Target, a DUF1428 domain-containing protein from Flavobacteriales: MSSYIDAFLFPIAEEHLQEYQKVAEAVAAIWMEYGVQAYYEFVGDDLSLPGTKSFVEAAGLKENELVIFGWALFPSKDIREDANKKVPQDPRMSKLVGPLMQPESKVFDAGRMLFGGFKFLTGLTE

Starting nanobody, numbered sequentially rather than by an antibody scheme: QVQLQESGGGLVEAGGSLRLSCLGSGLVSTLLVVGWFRQAPGKEREFVASIDRLTGDTNYADSVKGRFTISRDNAKNTVYLQMSSLKPEDTAVYYCAGFRWLRGIVWGQGTQVTVSS

Modelled complex:
């Protein structure tokens, strides 16, 4: 009922996908320690529907790039706020992500990243 | 929110030195890496140096290795770029940037560095 997600969408060069996946798996585990209930990341596949603004367009996707779409599910906005304050201060985070945050890697092009928080509206699970 | 403000730019002769400062305000603890970028007229913005806010590990562009040193003073929420042996090709607007995991980059306003020959 009071569930909350942070969702994100960004381009990644295909050549960096395997490296990114290993880092993202470790990062997801850290978020779970801080109260995330579920953490998912998906690679784009079928992104063009005629008559709509595509995820390709939204991400500004370039040649040899893929779209990553994912989210972290929190039990409440309060837990989300607390986790967002604490996780960046966990020394494992900077160690894991530092290599990927170099601008030459093109993994985190800030001008093409979408991020936002969403309140629960409705949902069913398993 | 996080805000970054650069200072210390100016005019300097080739071979000279200059120290840039990047003062952070707001939720600066959310930054994992802080870096310096530069943009010369007619060119794209390029990476200069970065420092891991927690561990202090640094990285440098090849063009500045051995001449520039990035450092931090977390008590003052400030990151520094010490520039030495400056060349005319170092002339650019220098930007401070802060990186957050999957939440994008916060940019400063930029400070002009001009190196005369």
């Amino acid at each position: 009922m009071s569930s909350y997600i942070d969702a994100f969408l960004f381009p990644i060069a295909e050549e960096h996908l395997q490296e990114y996946q290993k880092v993202a798996e470790a990062v997801a585990a850290i978020w779970m320690e801080y109260g995330v209930q579920a953490y998912y990341e998906f690679v784009g596949d079928d992104l063009s529907l005629p008559g709509t603004k595509s995820f390709v367009e939204a991400a500004g996707l370039k040649e040899n790039e893929l779209v990553i779409f994912g989210w972290a599910l929190f039990p409440s906005k309060d837990i989300r706020e607390d986790a967002n304050k604490k996780v960046p201060q966990d020394p494992r985070m900077s160690k894991l992500v530092g290599p990927l945050m170099q601008p030459e890697s093109k993994v985190f092009d800030a001008g093409r990243m979408l991020f936002g928080g969403f309140k629960f509206l409705t949902g069913l699970t398993e | 929110q996080v805000q970054l403000q650069e200072s210390g730019g100016g005019l300097v002769e080739a071979g000279g030195s200059l120290r840039l400062s990047c003062l952070g305000s707001g939720l600066v603890s959310t930054l994992l890496v802080v870096g310096w970028f530069r943009q010369a007229p007619g060119k794209e913005r390029e990476f200069v140096a970065s420092i891991d806010r927690l561990t202090g590990d640094t990285n440098y562009a090849d063009s500045v290795k051995g001449r520039f040193t990035i450092s931090r003073d977390n008590a003052k929420n400030t990151v520094y770029l010490q520039m030495s042996s400056l060349k005319p090709e170092d002339t650019a607007v220098y930007y401070c940037a802060g990186f957050r995991w999957l939440r994008g980059i916060v940019w400063g306003q930029g400070t002009q560095v001009t190196v005369s020959s």

Every structure and outcome described here is computed by a structure prediction model, and none comes from a binding measurement.

## Design 1: L54Q

What happens when L54Q puts a polar amide in place of a leucine in the binder's CDR2?

Prediction: Binding is expected to improve. The leucine only rests against target Q89, whereas the glutamine hydrogen-bonds to the backbone of target P88 and Q89, and also to S94. This patch probably suits a side chain that can pair with its exposed polar groups. The design becomes the template, the best so far and the basis for the next substitution.

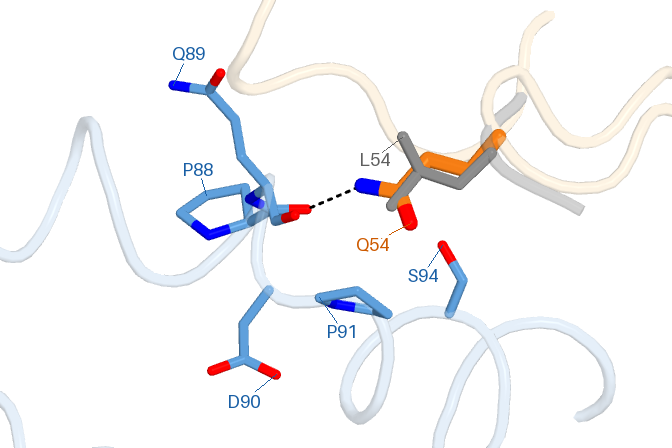
L54Q beside target P88, Q89 and S94, with the old side chain in gray, the new one in orange and target residues in blue. Dashes in these pictures mark polar contacts in a single prediction; some don't hold up in repeat predictions, and the text doesn't count them.

## Design 2: W101L

In CDR3, W101L exchanges a large aromatic side chain for a smaller hydrophobic one. How does the design fare?

Prediction: It comes out far behind the template. Binder W101 lies against target Y20, V27, M93, V97, M101 and F108, and with leucine there the model cannot place the nanobody reliably. Leucine is presumably too small to fill this broad hydrophobic site. W101 stays.

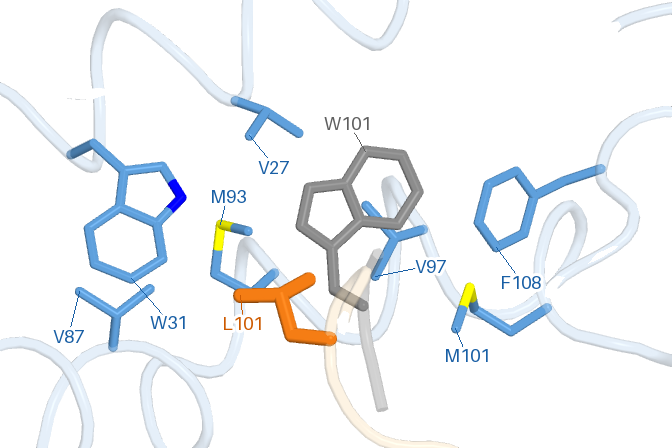
W101L among target V27, M93, V97, M101 and F108.

## Design 3: L102K and I105L

Suppose CDR3 takes a positive charge through L102K, along with the conservative I105L. What follows?

Prediction: Modelled binding is about unchanged. Binder K102 keeps the leucine's contacts with target F8, F10 and M113, and adds hydrogen bonds to Y20 and Y39 and a salt bridge with E41. Binder L105 touches target A110, as the isoleucine does. The cost of burying a charge may cancel the new bonds, though the two substitutions could also offset each other. Neither is kept.

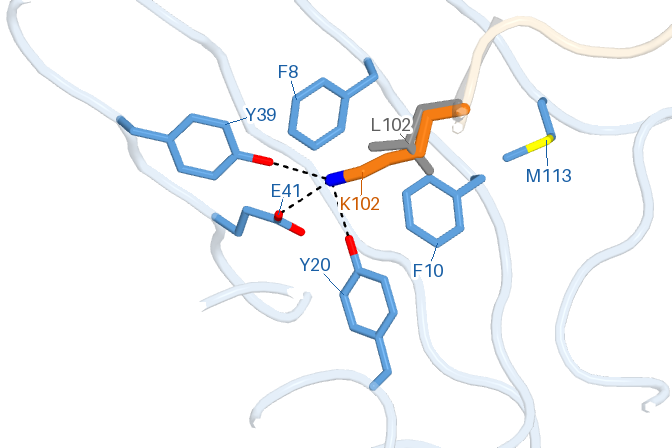
L102K with target F8, F10, Y20, Y39, E41 and M113.

## Design 4: L32I

L32I merely moves the branch point of a CDR1 side chain. Does that matter?

Prediction: This design comes out ahead. The leucine contacts target P88 and M101, while the isoleucine keeps M101 and lies along M93, S94 and V97. Elsewhere, binder D52 gains a hydrogen bond to target S94, and binder W101 reaches target V23. Branching nearer the backbone seems to fit this helical surface better, and I32 joins the template.

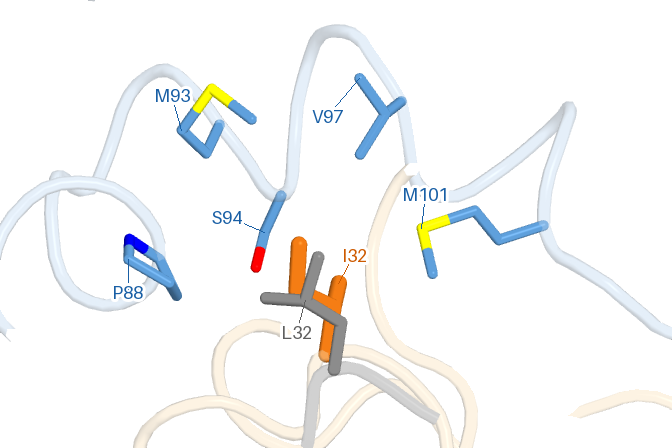
L32I against target P88, M93, S94, V97 and M101.

## Design 5: R100A and L102Y

What if one CDR3 side chain shrinks, by R100A, while another grows, by L102Y?

Prediction: The pair is predicted to impair binding severely. In the template, binder R100 only grazes target M101, and binder L102 sits among target F8, F10, F108 and M113. The new design yields no dependable arrangement of the complex. Tyrosine may crowd its site, or the loop may need the arginine, but this design cannot separate the two. Both substitutions are dropped.

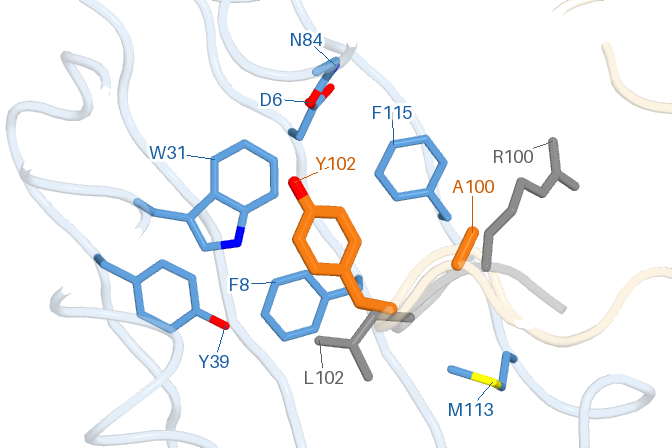
L102Y and R100A, with target residues including F8, Y39, M113 and F115.

## Design 6: R100T

And what if binder position 100 changes alone, with R100T?

Prediction: The design falls behind the template. Threonine, like arginine, makes only glancing contact with target M101, so the contacts do not explain the loss. An effect on the shape of CDR3 is one possibility. R100 remains.

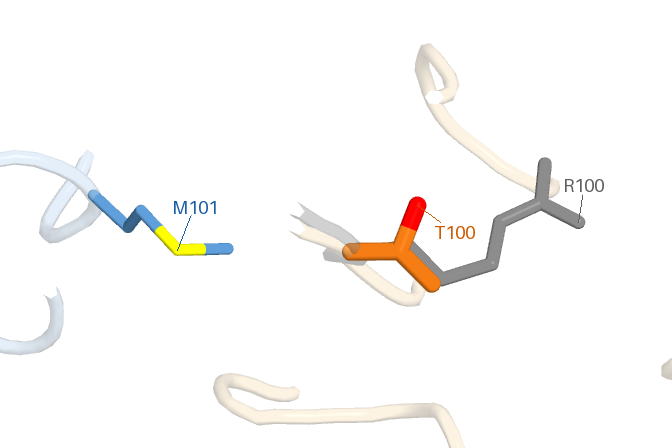
R100T near target M101.

## Design 7: S29F and L102Q

S29F adds an aromatic ring to CDR1, and L102Q adds a neutral amide to CDR3. Where does the combination land?

Prediction: It lands ahead of the template. Binder F29 keeps the serine's contact with target Q89 and extends to K85. Binder Q102 stays against target F8 and trades the leucine's other contacts for hydrogen bonds to Y20, Y39 and E41. Binder F99 also picks up target A110, while binder Q54 loses its bond to the backbone of target Q89.

Glutamine may satisfy the pocket's polar groups without burying a charge, and the ring may add useful packing, but neither can be credited alone. Both are carried forward.

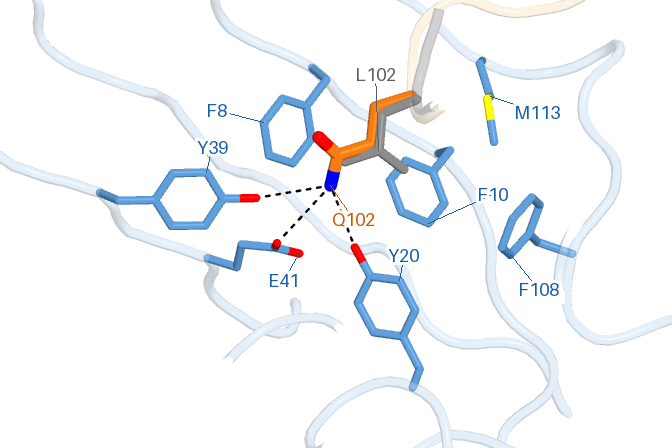
L102Q surrounded by target F8, F10, Y20, Y39, E41, F108 and M113.

## Design 8: T30S

What is the effect of taking one methyl group out of CDR1 with T30S?

Prediction: The design comes out level with the template. Binder T30 rests on target P88, which the serine hardly reaches, while binder Q54 gains a hydrogen bond to the backbone of that proline. The methyl group appears to matter little here. The template keeps T30.

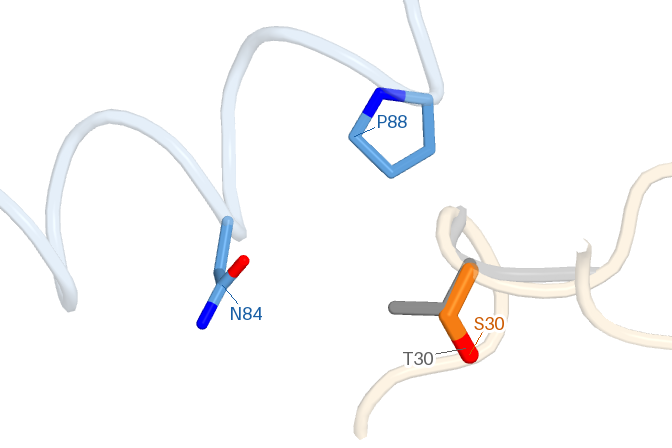
T30S next to target N84 and P88.

## Design 9: R100N and R103P

How does the nanobody respond when R100N and R103P replace both arginines of CDR3?

Prediction: Computed binding is much poorer, and the model settles on no trustworthy complex. Binder R100 has little contact to lose, but R103 forms a salt bridge with target D6, hydrogen-bonds to N84 and lies against F115. Proline cannot supply those polar interactions and also restricts the backbone. That is a plausible cause, although design 6 suggests that losing R100 contributes too. Both arginines stay.

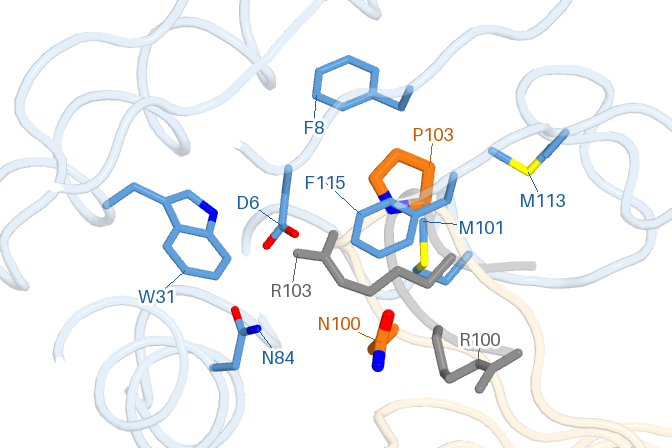
R103P and R100N, with target residues including D6, N84, M101 and F115.

## Design 10: F29Q and S50N

Two amides arrive together, F29Q in CDR1 and S50N in CDR2. What do they do?

Prediction: They put the design far behind. In the template, binder F29 lies on target K85 and Q89, and binder S50 hydrogen-bonds to target Q102 while touching P103. The altered nanobody's position is too uncertain for new contacts to be read. Lost ring packing, crowding where the small serine sits, or both could be responsible. The template is unchanged.

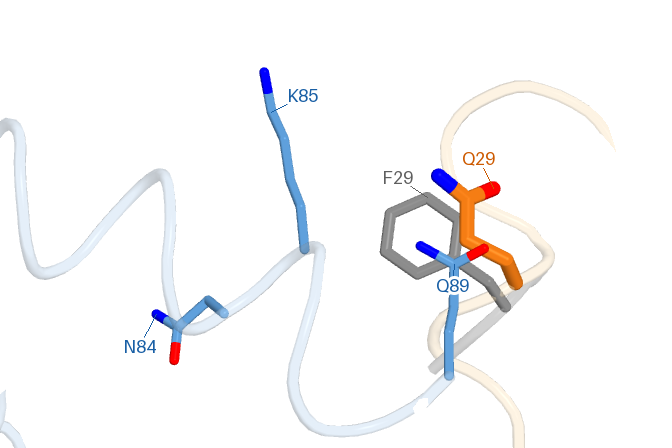
F29Q alongside target N84, K85 and Q89.

## Design 11: V33R

What comes of V33R, which swaps a short hydrophobic CDR1 side chain for a long, charged one?

Prediction: Expected binding stays about the same. The valine touches target M101 and Q102, while the arginine gives up M101 and hydrogen-bonds to target Q102. Binder S50 loses its own bond to that glutamine and binder F99 leaves target A110, though binder Q54 gains a bond to target S94. Gains and losses seem to balance, and V33 is retained.

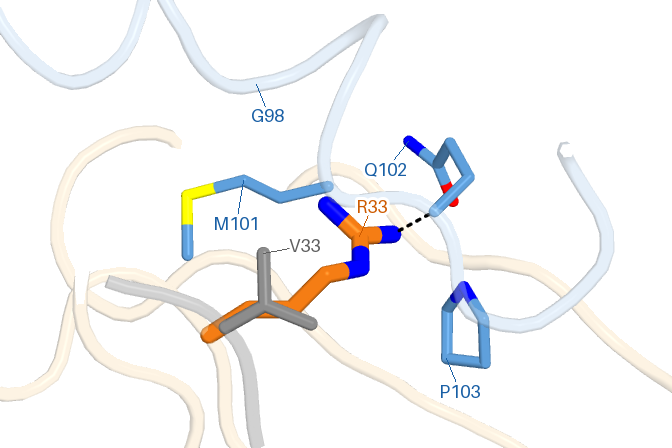
V33R by target G98, M101, Q102 and P103.

## Design 12: I32L

With F29 and Q102 now in the binder, what does I32L do by restoring the original CDR1 leucine?

Prediction: The reversal is predicted to impair binding. The isoleucine contacts target V97 and M101, but the leucine meets only P88. Binder F99 also loses target A110, although binder Q54 gains a bond to the backbone of target P88. Together with design 4, this suggests that isoleucine is the better shape for reaching target V97. I32 stays.

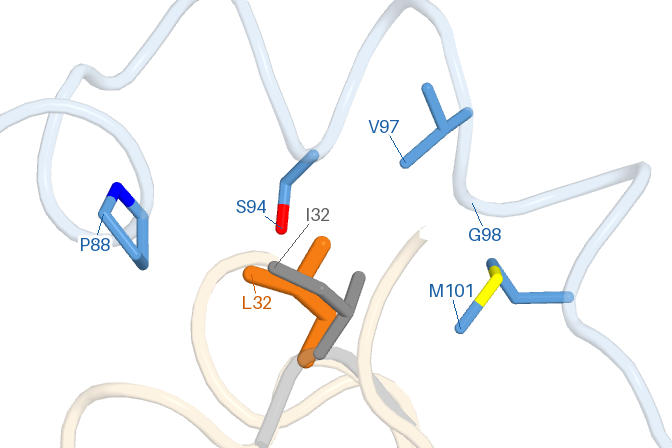
I32L with target P88, S94, V97, G98 and M101.

## Design 13: T30S and I105A

Now two side chains get smaller, through T30S in CDR1 and I105A in CDR3. Which way does this go?

Prediction: The design comes out far ahead. Binder S30 and A105 only brush target P88 and A110, respectively, where the larger side chains make fuller contact. Meanwhile, binder Q102 gains contact with target F10, and binder Q54 recovers its bond to the backbone of target Q89.

Because T30S alone makes little difference to the same template, I105A is the likely driver, possibly in concert with S30. A smaller side chain may let CDR3 settle better into its pocket. Both substitutions enter the template.

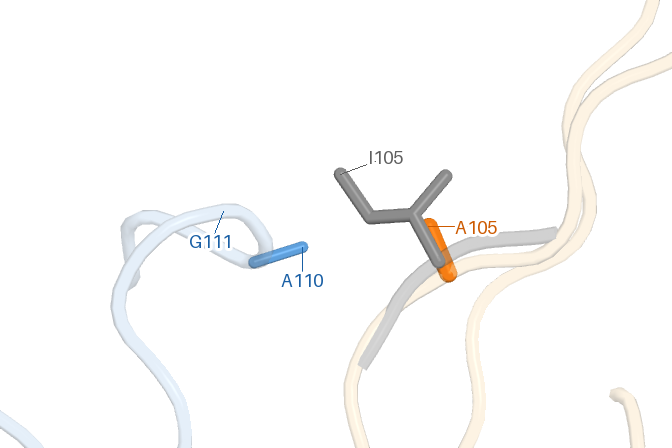
I105A opposite target A110 and G111.

## Design 14: Q102Y

Tyrosine offers both a ring and a hydrogen-bonding group. How does Q102Y in the binder's CDR3 turn out?

Prediction: Modelled binding is greatly impaired. Like the glutamine, the tyrosine touches target F8 and F10 and hydrogen-bonds to Y20, Y39 and E41, and it adds packing against Y39 and F115. However, binder I32 loses target P88, binder W101 loses target L100, and binder R103 comes close to the like charge of target R80. The bulky ring may disturb the wider fit, which would also agree with design 5. The glutamine is kept.

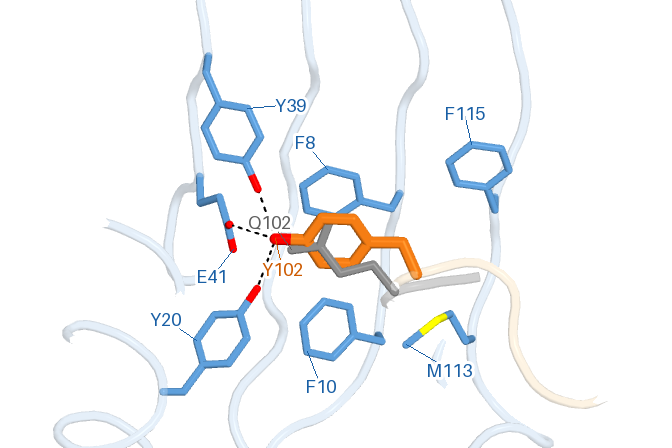
Q102Y amid target F8, F10, Y20, Y39, E41 and F115.

## Design 15: G104E

What happens when G104E replaces a CDR3 glycine with an acidic residue?

Prediction: This design trails by a wide margin. Both residues scarcely touch target A110 and M113, and although binder F29 loses target K85, the contacts do not account for so large a drop. The loop may depend on a backbone shape that glycine adopts more easily. G104 remains.

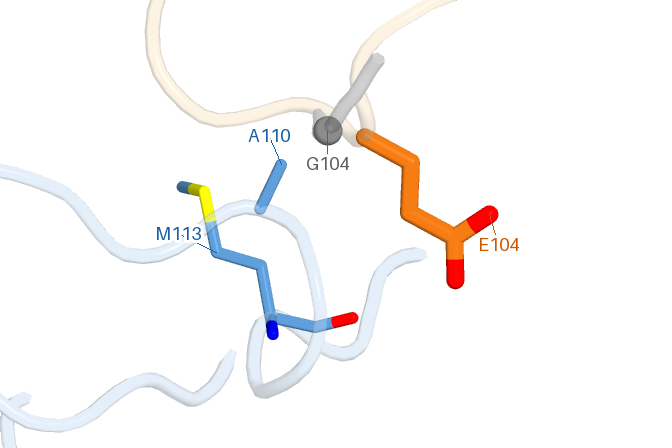
G104E near target A110 and M113.

## Design 16: I51F

I51F puts an aromatic ring in place of a branched CDR2 side chain. What is the result?

Prediction: It is expected to impair binding sharply. The isoleucine has only marginal contact with target Q102, and the phenylalanine has no consistent contact with the target. Yet binder V33 and N59 both lose their packing against target Q102, which suggests that the ring shifts neighboring parts of the nanobody. I51 stays.

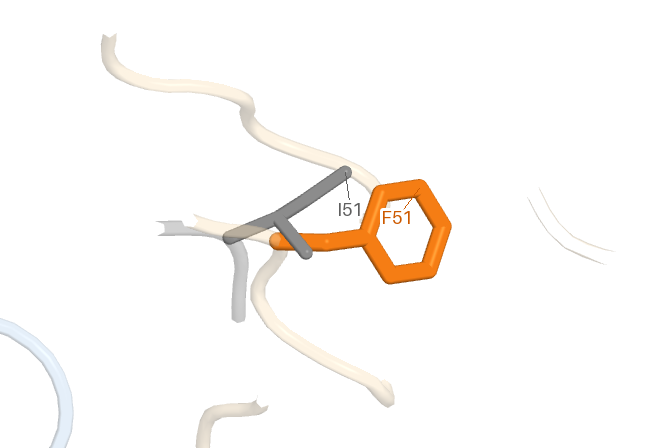
I51F, with no target residue near enough to be drawn.

## What the target wants

The best design in the predictions is design 13, which comes out far ahead of the start and has a confidently modelled interface. It carries S29F, T30S, L32I, L54Q, L102Q and I105A.

Final sequence: QVQLQESGGGLVEAGGSLRLSCLGSGLVFSLIVVGWFRQAPGKEREFVASIDRQTGDTNYADSVKGRFTISRDNAKNTVYLQMSSLKPEDTAVYYCAGFRWQRGAVWGQGTQVTVSS

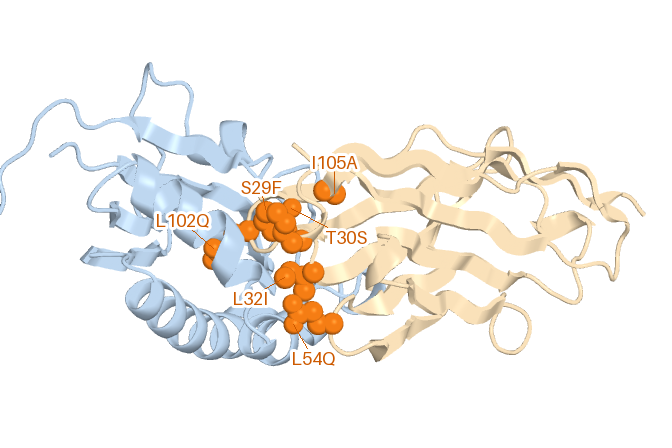
The final complex, with the target in pale blue, the binder in pale orange and the side chains that differ from the start as orange spheres.

The predictions favor an interface built around three neighboring CDR3 residues. Binder position 101 calls for a large aromatic, tryptophan, in the hydrophobic site lined by target Y20, V27, M93, V97 and F108. At position 102, a slender, neutral glutamine can bond to target Y20, Y39 and E41. At position 103, arginine pairs with target D6 and N84, though its replacement is never tested alone. Around these, the favored loop keeps R100 and G104 and has a small alanine at 105.

Beyond CDR3, the predictions favor isoleucine at binder position 32, against target V97 and M101, and a hydrogen-bond donor at 54, facing the target backbone near Q89. Binder F29 and S50 belong to the preferred design too, although their evidence comes only from paired substitutions. Framework F37 and F47 cover target P103 but are never varied.

The changes to avoid in the binder are shrinking W101, placing a bulky ring at 102 or 51, and replacing R100 or G104. Extra contacts do not guarantee better predicted binding, and residues that hardly meet the target can still decide how a design fares.